# Refining a minibinder against a Photorhabdus DUF695 protein

The target is a DUF695 domain-containing protein from Photorhabdus.

Target sequence: MIKYHSLKNKTIGGIGKVSSYDIEFTFNSKKPQTFQLVFFPLTDDIVGAERIAEIYDVNPNILFAVSIIFFDQAYESIPIDELNGRTPFDKIDKTVHYNRNENNYFFNVLISYILDYIEESKVHYLYFSGYSDSHKRTYERLLQKVQSRLILEYEDLGGGDYVVKTCYSNQEEGNSG

Starting binder: MTKKELEERFEEILERYEKKLEKLEELIEELKEEGDKDMARIVKAIYKAFKMRKEKVKEEWNQ

All structures and outcomes here are computed predictions, not assay measurements.

## Helix 2 along the target's strands and loops

Step 1. Should the I46S+K51N variant bind worse than the running best, at present the starting design?

Result: Yes, it is predicted to bind far worse. Binder I46 nestles among target I15, V18, V38 and F40, whereas serine reaches only F40. Binder N51 also gives up most of the lysine's contact with target I80. An underfilled hydrophobic patch is a likely cause, though either change may contribute.

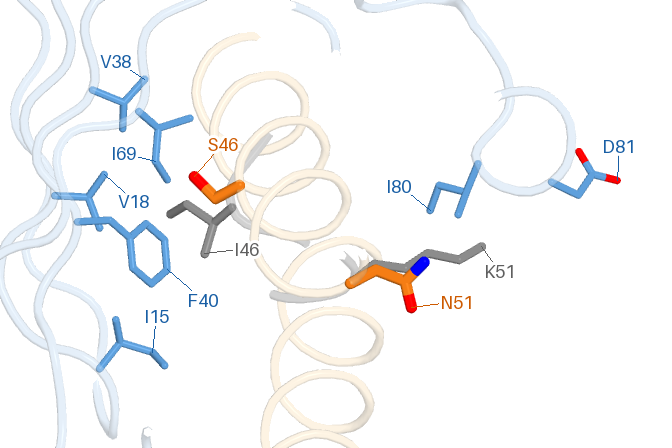
I46S+K51N near target I15, V18, V38, F40 and I80, with old side chains gray, new ones orange and target residues blue. Here and below, any dashes link polar atoms that lie close in one sampled model; some don't hold up in repeat predictions, and the text doesn't count them.

Step 2. Does Y47I+K56Y make the binder–target association less stable?

Result: Yes, the modelled association is much less stable. Binder position 47 lets go of target I80. At binder position 56, tyrosine keeps the hydrogen bond to the target's G159 backbone but, lacking a charge, cannot replace the salt bridge to D161.

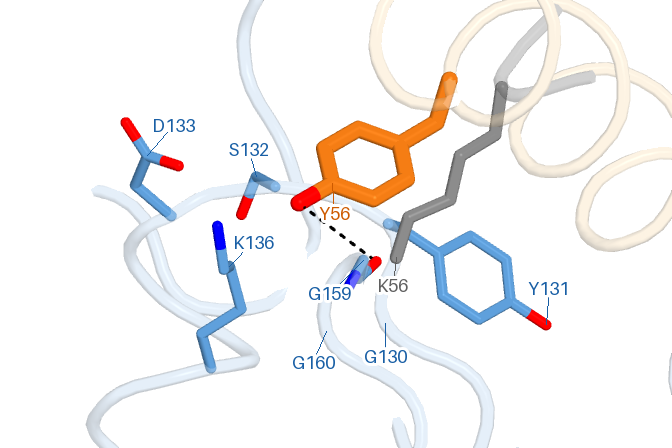
K56Y beside target G130, Y131, G159 and G160.

Step 3. What is the verdict on M39N+R53S: a help, a hindrance or neither for binding?

Result: Neither, really, in the prediction, so the starting design stays. Binder S53 gives up the arginine's salt bridges to target D45 and D161 and its hydrogen bond to Y127. Binder N39 still lies against target K10 and I12 and adds a hydrogen bond to K10, which may offset the loss.

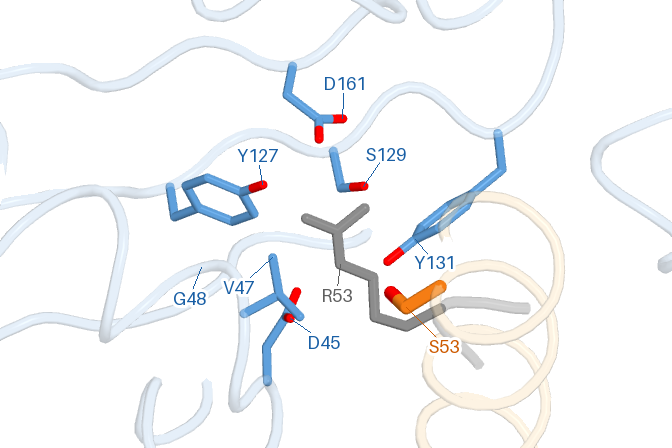
R53S among target D45, Y127, Y131 and D161.

Step 4. Should L27I+F50Y bind worse than the running best?

Result: No, it is predicted to bind better, and both changes carry forward. Binder I27, on helix 1, extends the leucine's contact with target I15 to I12 and G14. Binder Y50 rests on target F40, D44 and D45, as phenylalanine does. The branched side chain may fit more closely, and a hydroxyl may suit the acidic loop, but their shares cannot be separated.

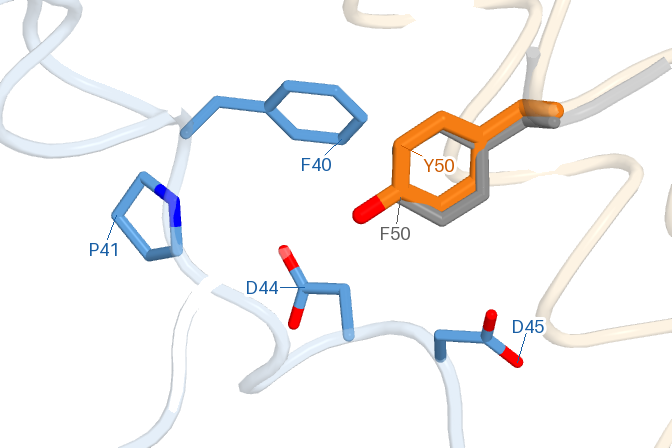
F50Y against target F40, P41, D44 and D45.

## The target's sheet and its polar rim

Step 5. Does R16I+R41Q make the association less stable?

Result: No, computed stability is about the same, and the running best stands. Binder position 16 touches target I46 with either side chain. Binder Q41 loses the arginine's salt bridges to target D22 and E76 and its hydrogen bond to Q36. These links may be worth little, as is common where water competes for charged groups.

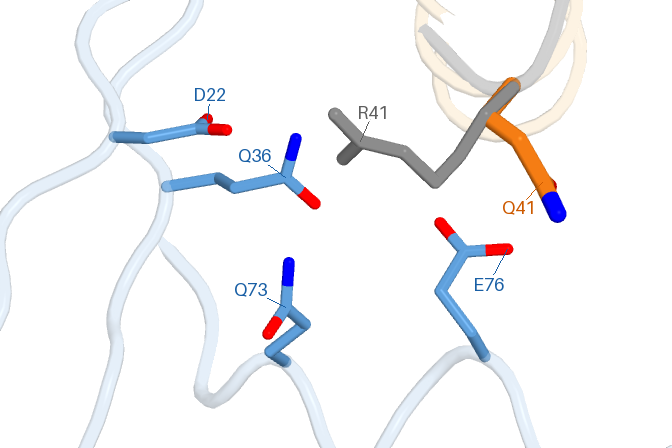
R41Q near target D22, Q36, Q73 and E76.

Step 6. Is I27A+I46V+E60V a help, a hindrance or neither?

Result: A hindrance to predicted binding. Binder A27 only grazes target I12 and I15, and binder V46 keeps target F40 but loses V18 and V38. Binder position 60 has no lasting contact before or after. The two shortened hydrophobic side chains probably leave gaps against the target.

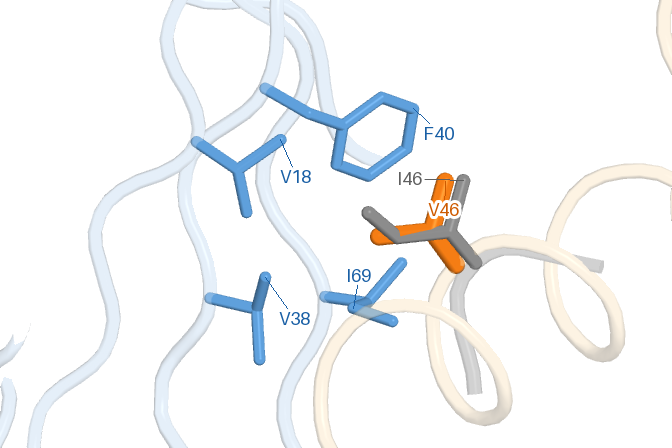
I46V facing target V18, V38, F40 and I69.

Step 7. Should I42L+V57L+E60D bind worse than the running best?

Result: Yes, far worse by the prediction. Leucine at binder position 42 shifts from target S20 to V18 while keeping V38. Binder L57 loses a faint contact with target V47, and binder position 60 stays unengaged. Nearby, binder R41 loses its hydrogen bond to target Q36, and binder I46 leaves target V38. Leucine's shape may disturb its neighbours, but these modest shifts do not fully explain so large a drop.

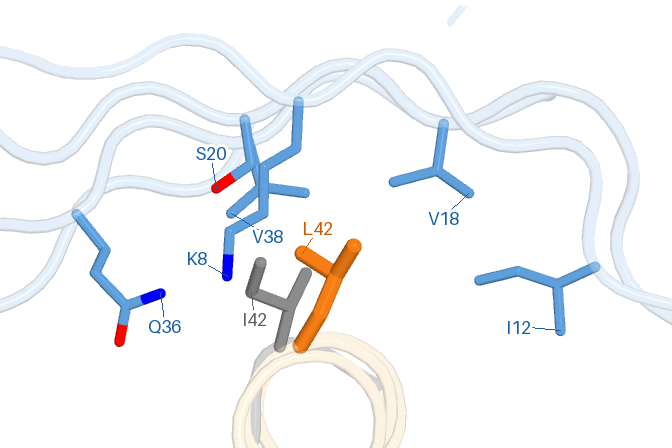
I42L over target V18, S20, Q36 and V38.

Step 8. Does R9L+L24V+I42T make the complex less stable?

Result: Yes, it is expected to be much less stable. Binder L9 cannot keep the salt bridge to target E50, and binder V24 falls short of target I15. Binder T42 leaves target S20 and hydrogen-bonds to Q36, while binder R41 loses its links to target Q36 and D22. The cost may be spread across all three changes.

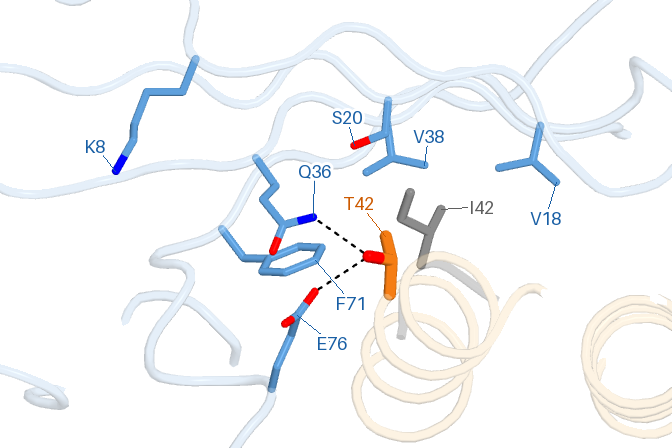
I42T beside target S20, Q36 and V38.

Step 9. What is the verdict on L31Y+A49Y+M52L: help, hindrance or neither?

Result: A help to predicted binding, and all three changes join the running best. Binder A49 only brushes target I69 and Y131, whereas tyrosine lies against target F40, S67, I69 and S129 and hydrogen-bonds to S67. Binder L52 keeps target Y131 and adds I80, while binder position 31 still just skims target K10 and I12. Filling the partly polar space at position 49 is a plausible reason, though that change is not tested alone.

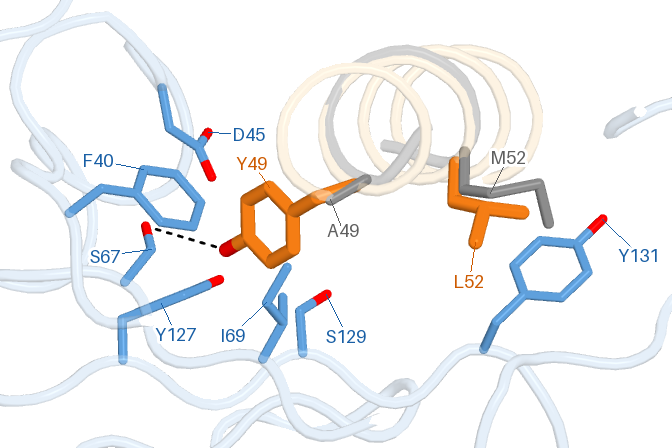
A49Y+M52L among target F40, S67, I69, S129 and Y131.

## The edges of the interface

Step 10. Should M39Y+K51V+K56T bind worse than the running best?

Result: No, predicted binding is about the same, and the changes are not kept. Binder Y39 retains target K10 and I12, adding contact with K8 and a hydrogen bond to the N9 backbone. Binder V51 loses target I80, and binder T56 drops all the lysine's contacts, including the salt bridge to target D161. Gains and losses may cancel.

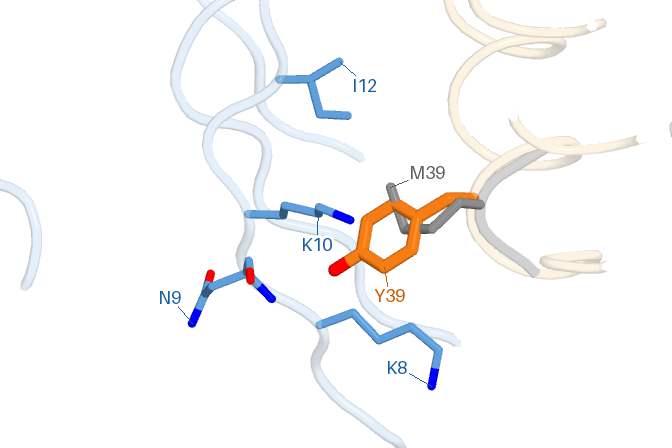
M39Y along target K8, N9, K10 and I12.

Step 11. Does K4E+R16S make the association less stable?

Result: No, modelled stability is about the same, so the running best stays. Binder position 4 makes no lasting target contact with either charge. Binder S16 keeps only a light touch on target D44 and I46, suggesting that the arginine's packing against target I46 contributes little.

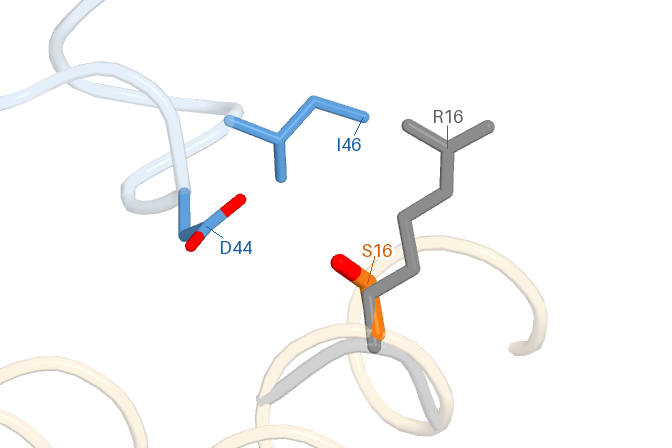
R16S next to target D44 and I46.

## The face of the target's sheet

Step 12. Is I42Q+E55I+E60Y a help, a hindrance or neither?

Result: A large hindrance, as computed. Binder Q42 gains a hydrogen bond to target S20 but loses K8, and binder I46 slips off target V38. Binder Y60 gives up a salt bridge to target R51, while binder position 55 stays clear of the target. The new hydrogen bond may not repay the cost of taking a polar amide out of water.

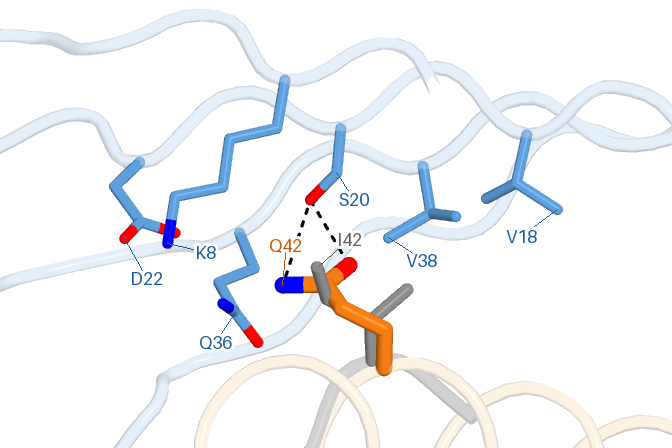
I42Q near target K8, V18, S20 and V38.

Step 13. Should K20E+I46N+L52F bind worse than the running best?

Result: Yes, it is expected to bind far worse. Binder E20 replaces a salt bridge to target D44 with a meeting of negative charges. Binder N46 holds only target F40, losing I15, V18 and V38, and binder F52 loses target I80. Repulsion and a polar group on a hydrophobic patch could each be costly.

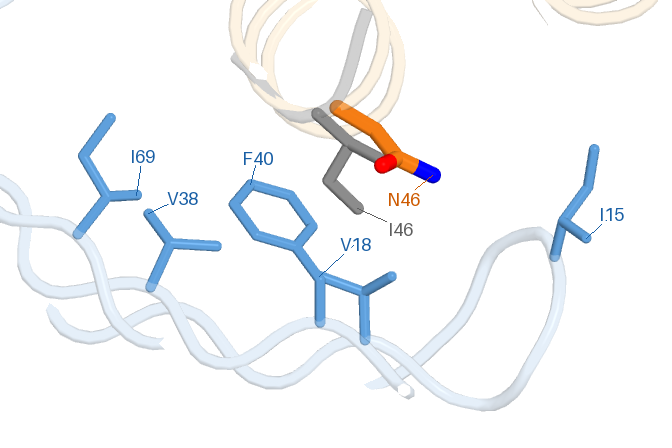
I46N facing target I15, V18, V38 and F40.

## Target D45, D161 and the neighbouring hydrophobic patch

Step 14. Does A45L+K51R+R53L make the complex less stable?

Result: Yes, the predicted complex is far less stable. Binder L53 loses the arginine's salt bridges to target D45 and D161, its hydrogen bond to S129 and its packing against Y127. Binder L45 adds target Q36 to its F71 contact, and binder position 51 stays on target I80. Leaving the acidic residues without the arginine may hurt, as may the extra bulk at binder position 45.

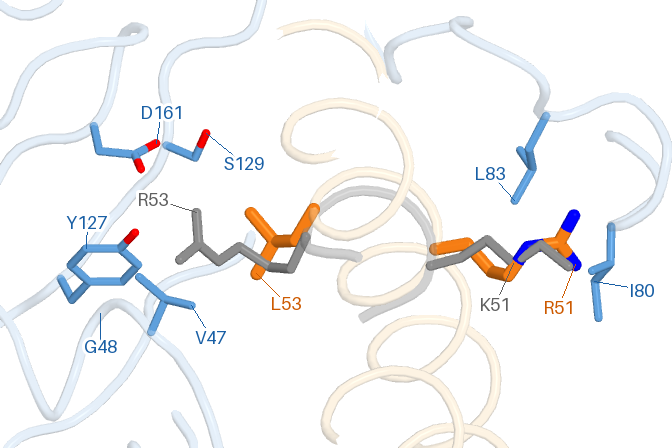
R53L+K51R with target I80, Y127, S129 and D161.

Step 15. What is the verdict on R16M+M39I+R53Q: help, hindrance or neither?

Result: A hindrance to modelled binding. Binder positions 16 and 39 keep their target partners. Binder Q53 hydrogen-bonds to target D45 and S129 but forms no salt bridges and no longer reaches D161 or Y127. A neutral amide seems an incomplete substitute for arginine here.

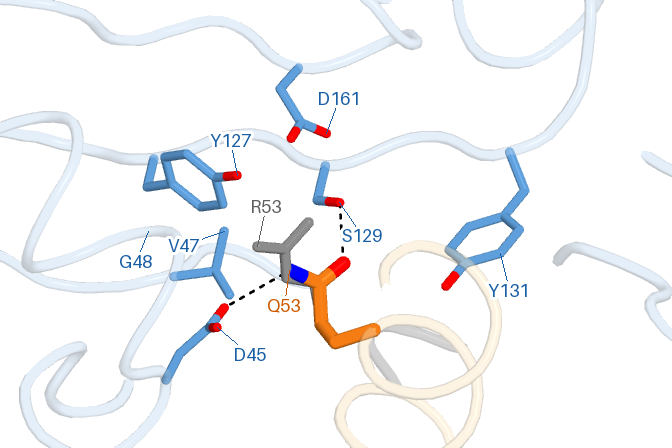
R53Q among target D45, Y127, S129 and D161.

Step 16. Should Y31F+E34Q+R53S bind worse than the running best?

Result: Yes, predicted binding is worse. Binder F31 settles onto target K10 and I12, and binder position 34 remains unengaged. Binder S53 loses the arginine's whole network and merely grazes target Y131. R53S is tolerated in step 3, so its cost may depend on the accompanying changes or on those adopted since.

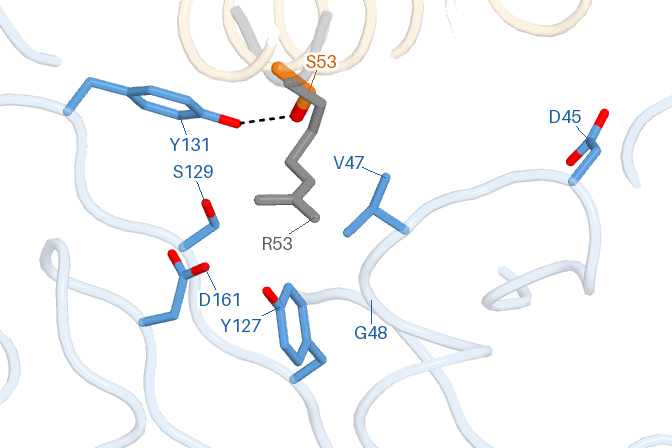
R53S near target D45, S129, Y131 and D161.

Step 17. Does I46F+V57N make the association less stable?

Result: Yes, computed stability falls sharply. Binder F46 touches target I15, V18, V38 and F40, just as isoleucine does, while binder N57 nearly loses target V47. Binder Y17 also loses its hydrogen bonds to target D45 and the V47 backbone. The larger ring may push the binder out of position, or the polar asparagine may loosen the region around target V47.

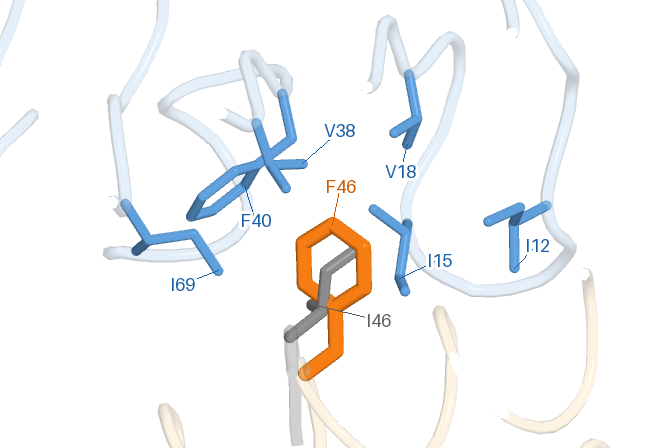
I46F against target I15, V18, V38 and F40.

Step 18. Is R16I+R53H a help, a hindrance or neither?

Result: A hindrance in the prediction. Binder I16 still touches target I46. Binder H53 hydrogen-bonds to target D45 and S129 and rests against Y127, S129 and Y131, but the salt bridges are gone. Since R16I is tolerated in step 5, the shorter, mostly uncharged histidine is the likelier cause.

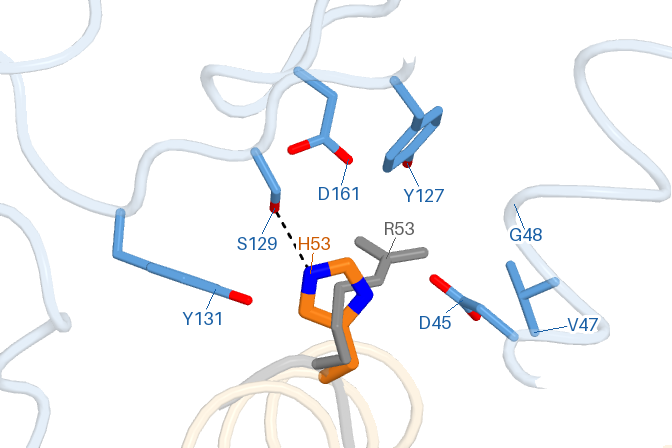
R53H among target D45, Y127, S129, Y131 and D161.

## What this target wants from a binder

The overall best design carries L27I+F50Y from step 4 and L31Y+A49Y+M52L from step 9. It is predicted to bind far better than the start, and its interface is modelled with confidence.

Final binder: MTKKELEERFEEILERYEKKLEKLEEIIEEYKEEGDKDMARIVKAIYKYYKLRKEKVKEEWNQ

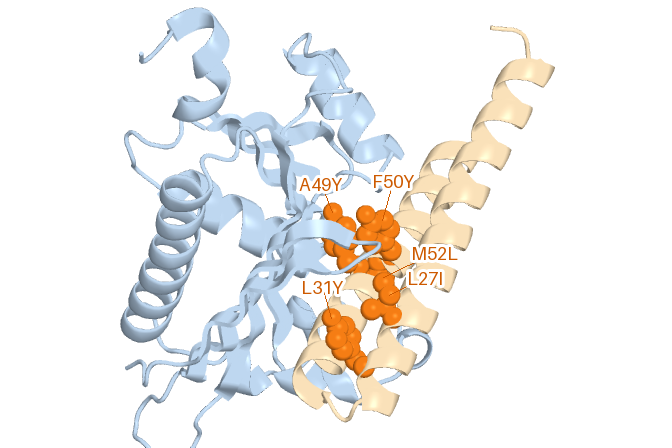
The final complex, with the target pale blue, the binder pale orange and side chains that differ from the start as orange spheres.

The predictions favor closely fitted hydrophobic side chains over target I12, I15, V18, V38 and F40, supplied by binder L24, I27 and I46, with I42 alongside. They also favor binder Y49 reaching target S67 and I69, binder Y50 beside the acidic loop, and binder L52 against target I80 and Y131. Around this core, the favored design pairs binder K20 with target D44 and binder R53 with target D45 and D161, while binder Y17 and V57 cover target V47. Because changes come in groups, each preference is an inference.

Binder positions 4 and 16 appear tolerant, and 39 and 41 may be too. The predictions argue against replacing binder I42 or I46, even with another hydrophobic residue, since every variant that does so fares worse. They also discourage shortening binder positions 24 and 27, placing a negative charge beside target D44, and removing binder R53 from the final interface.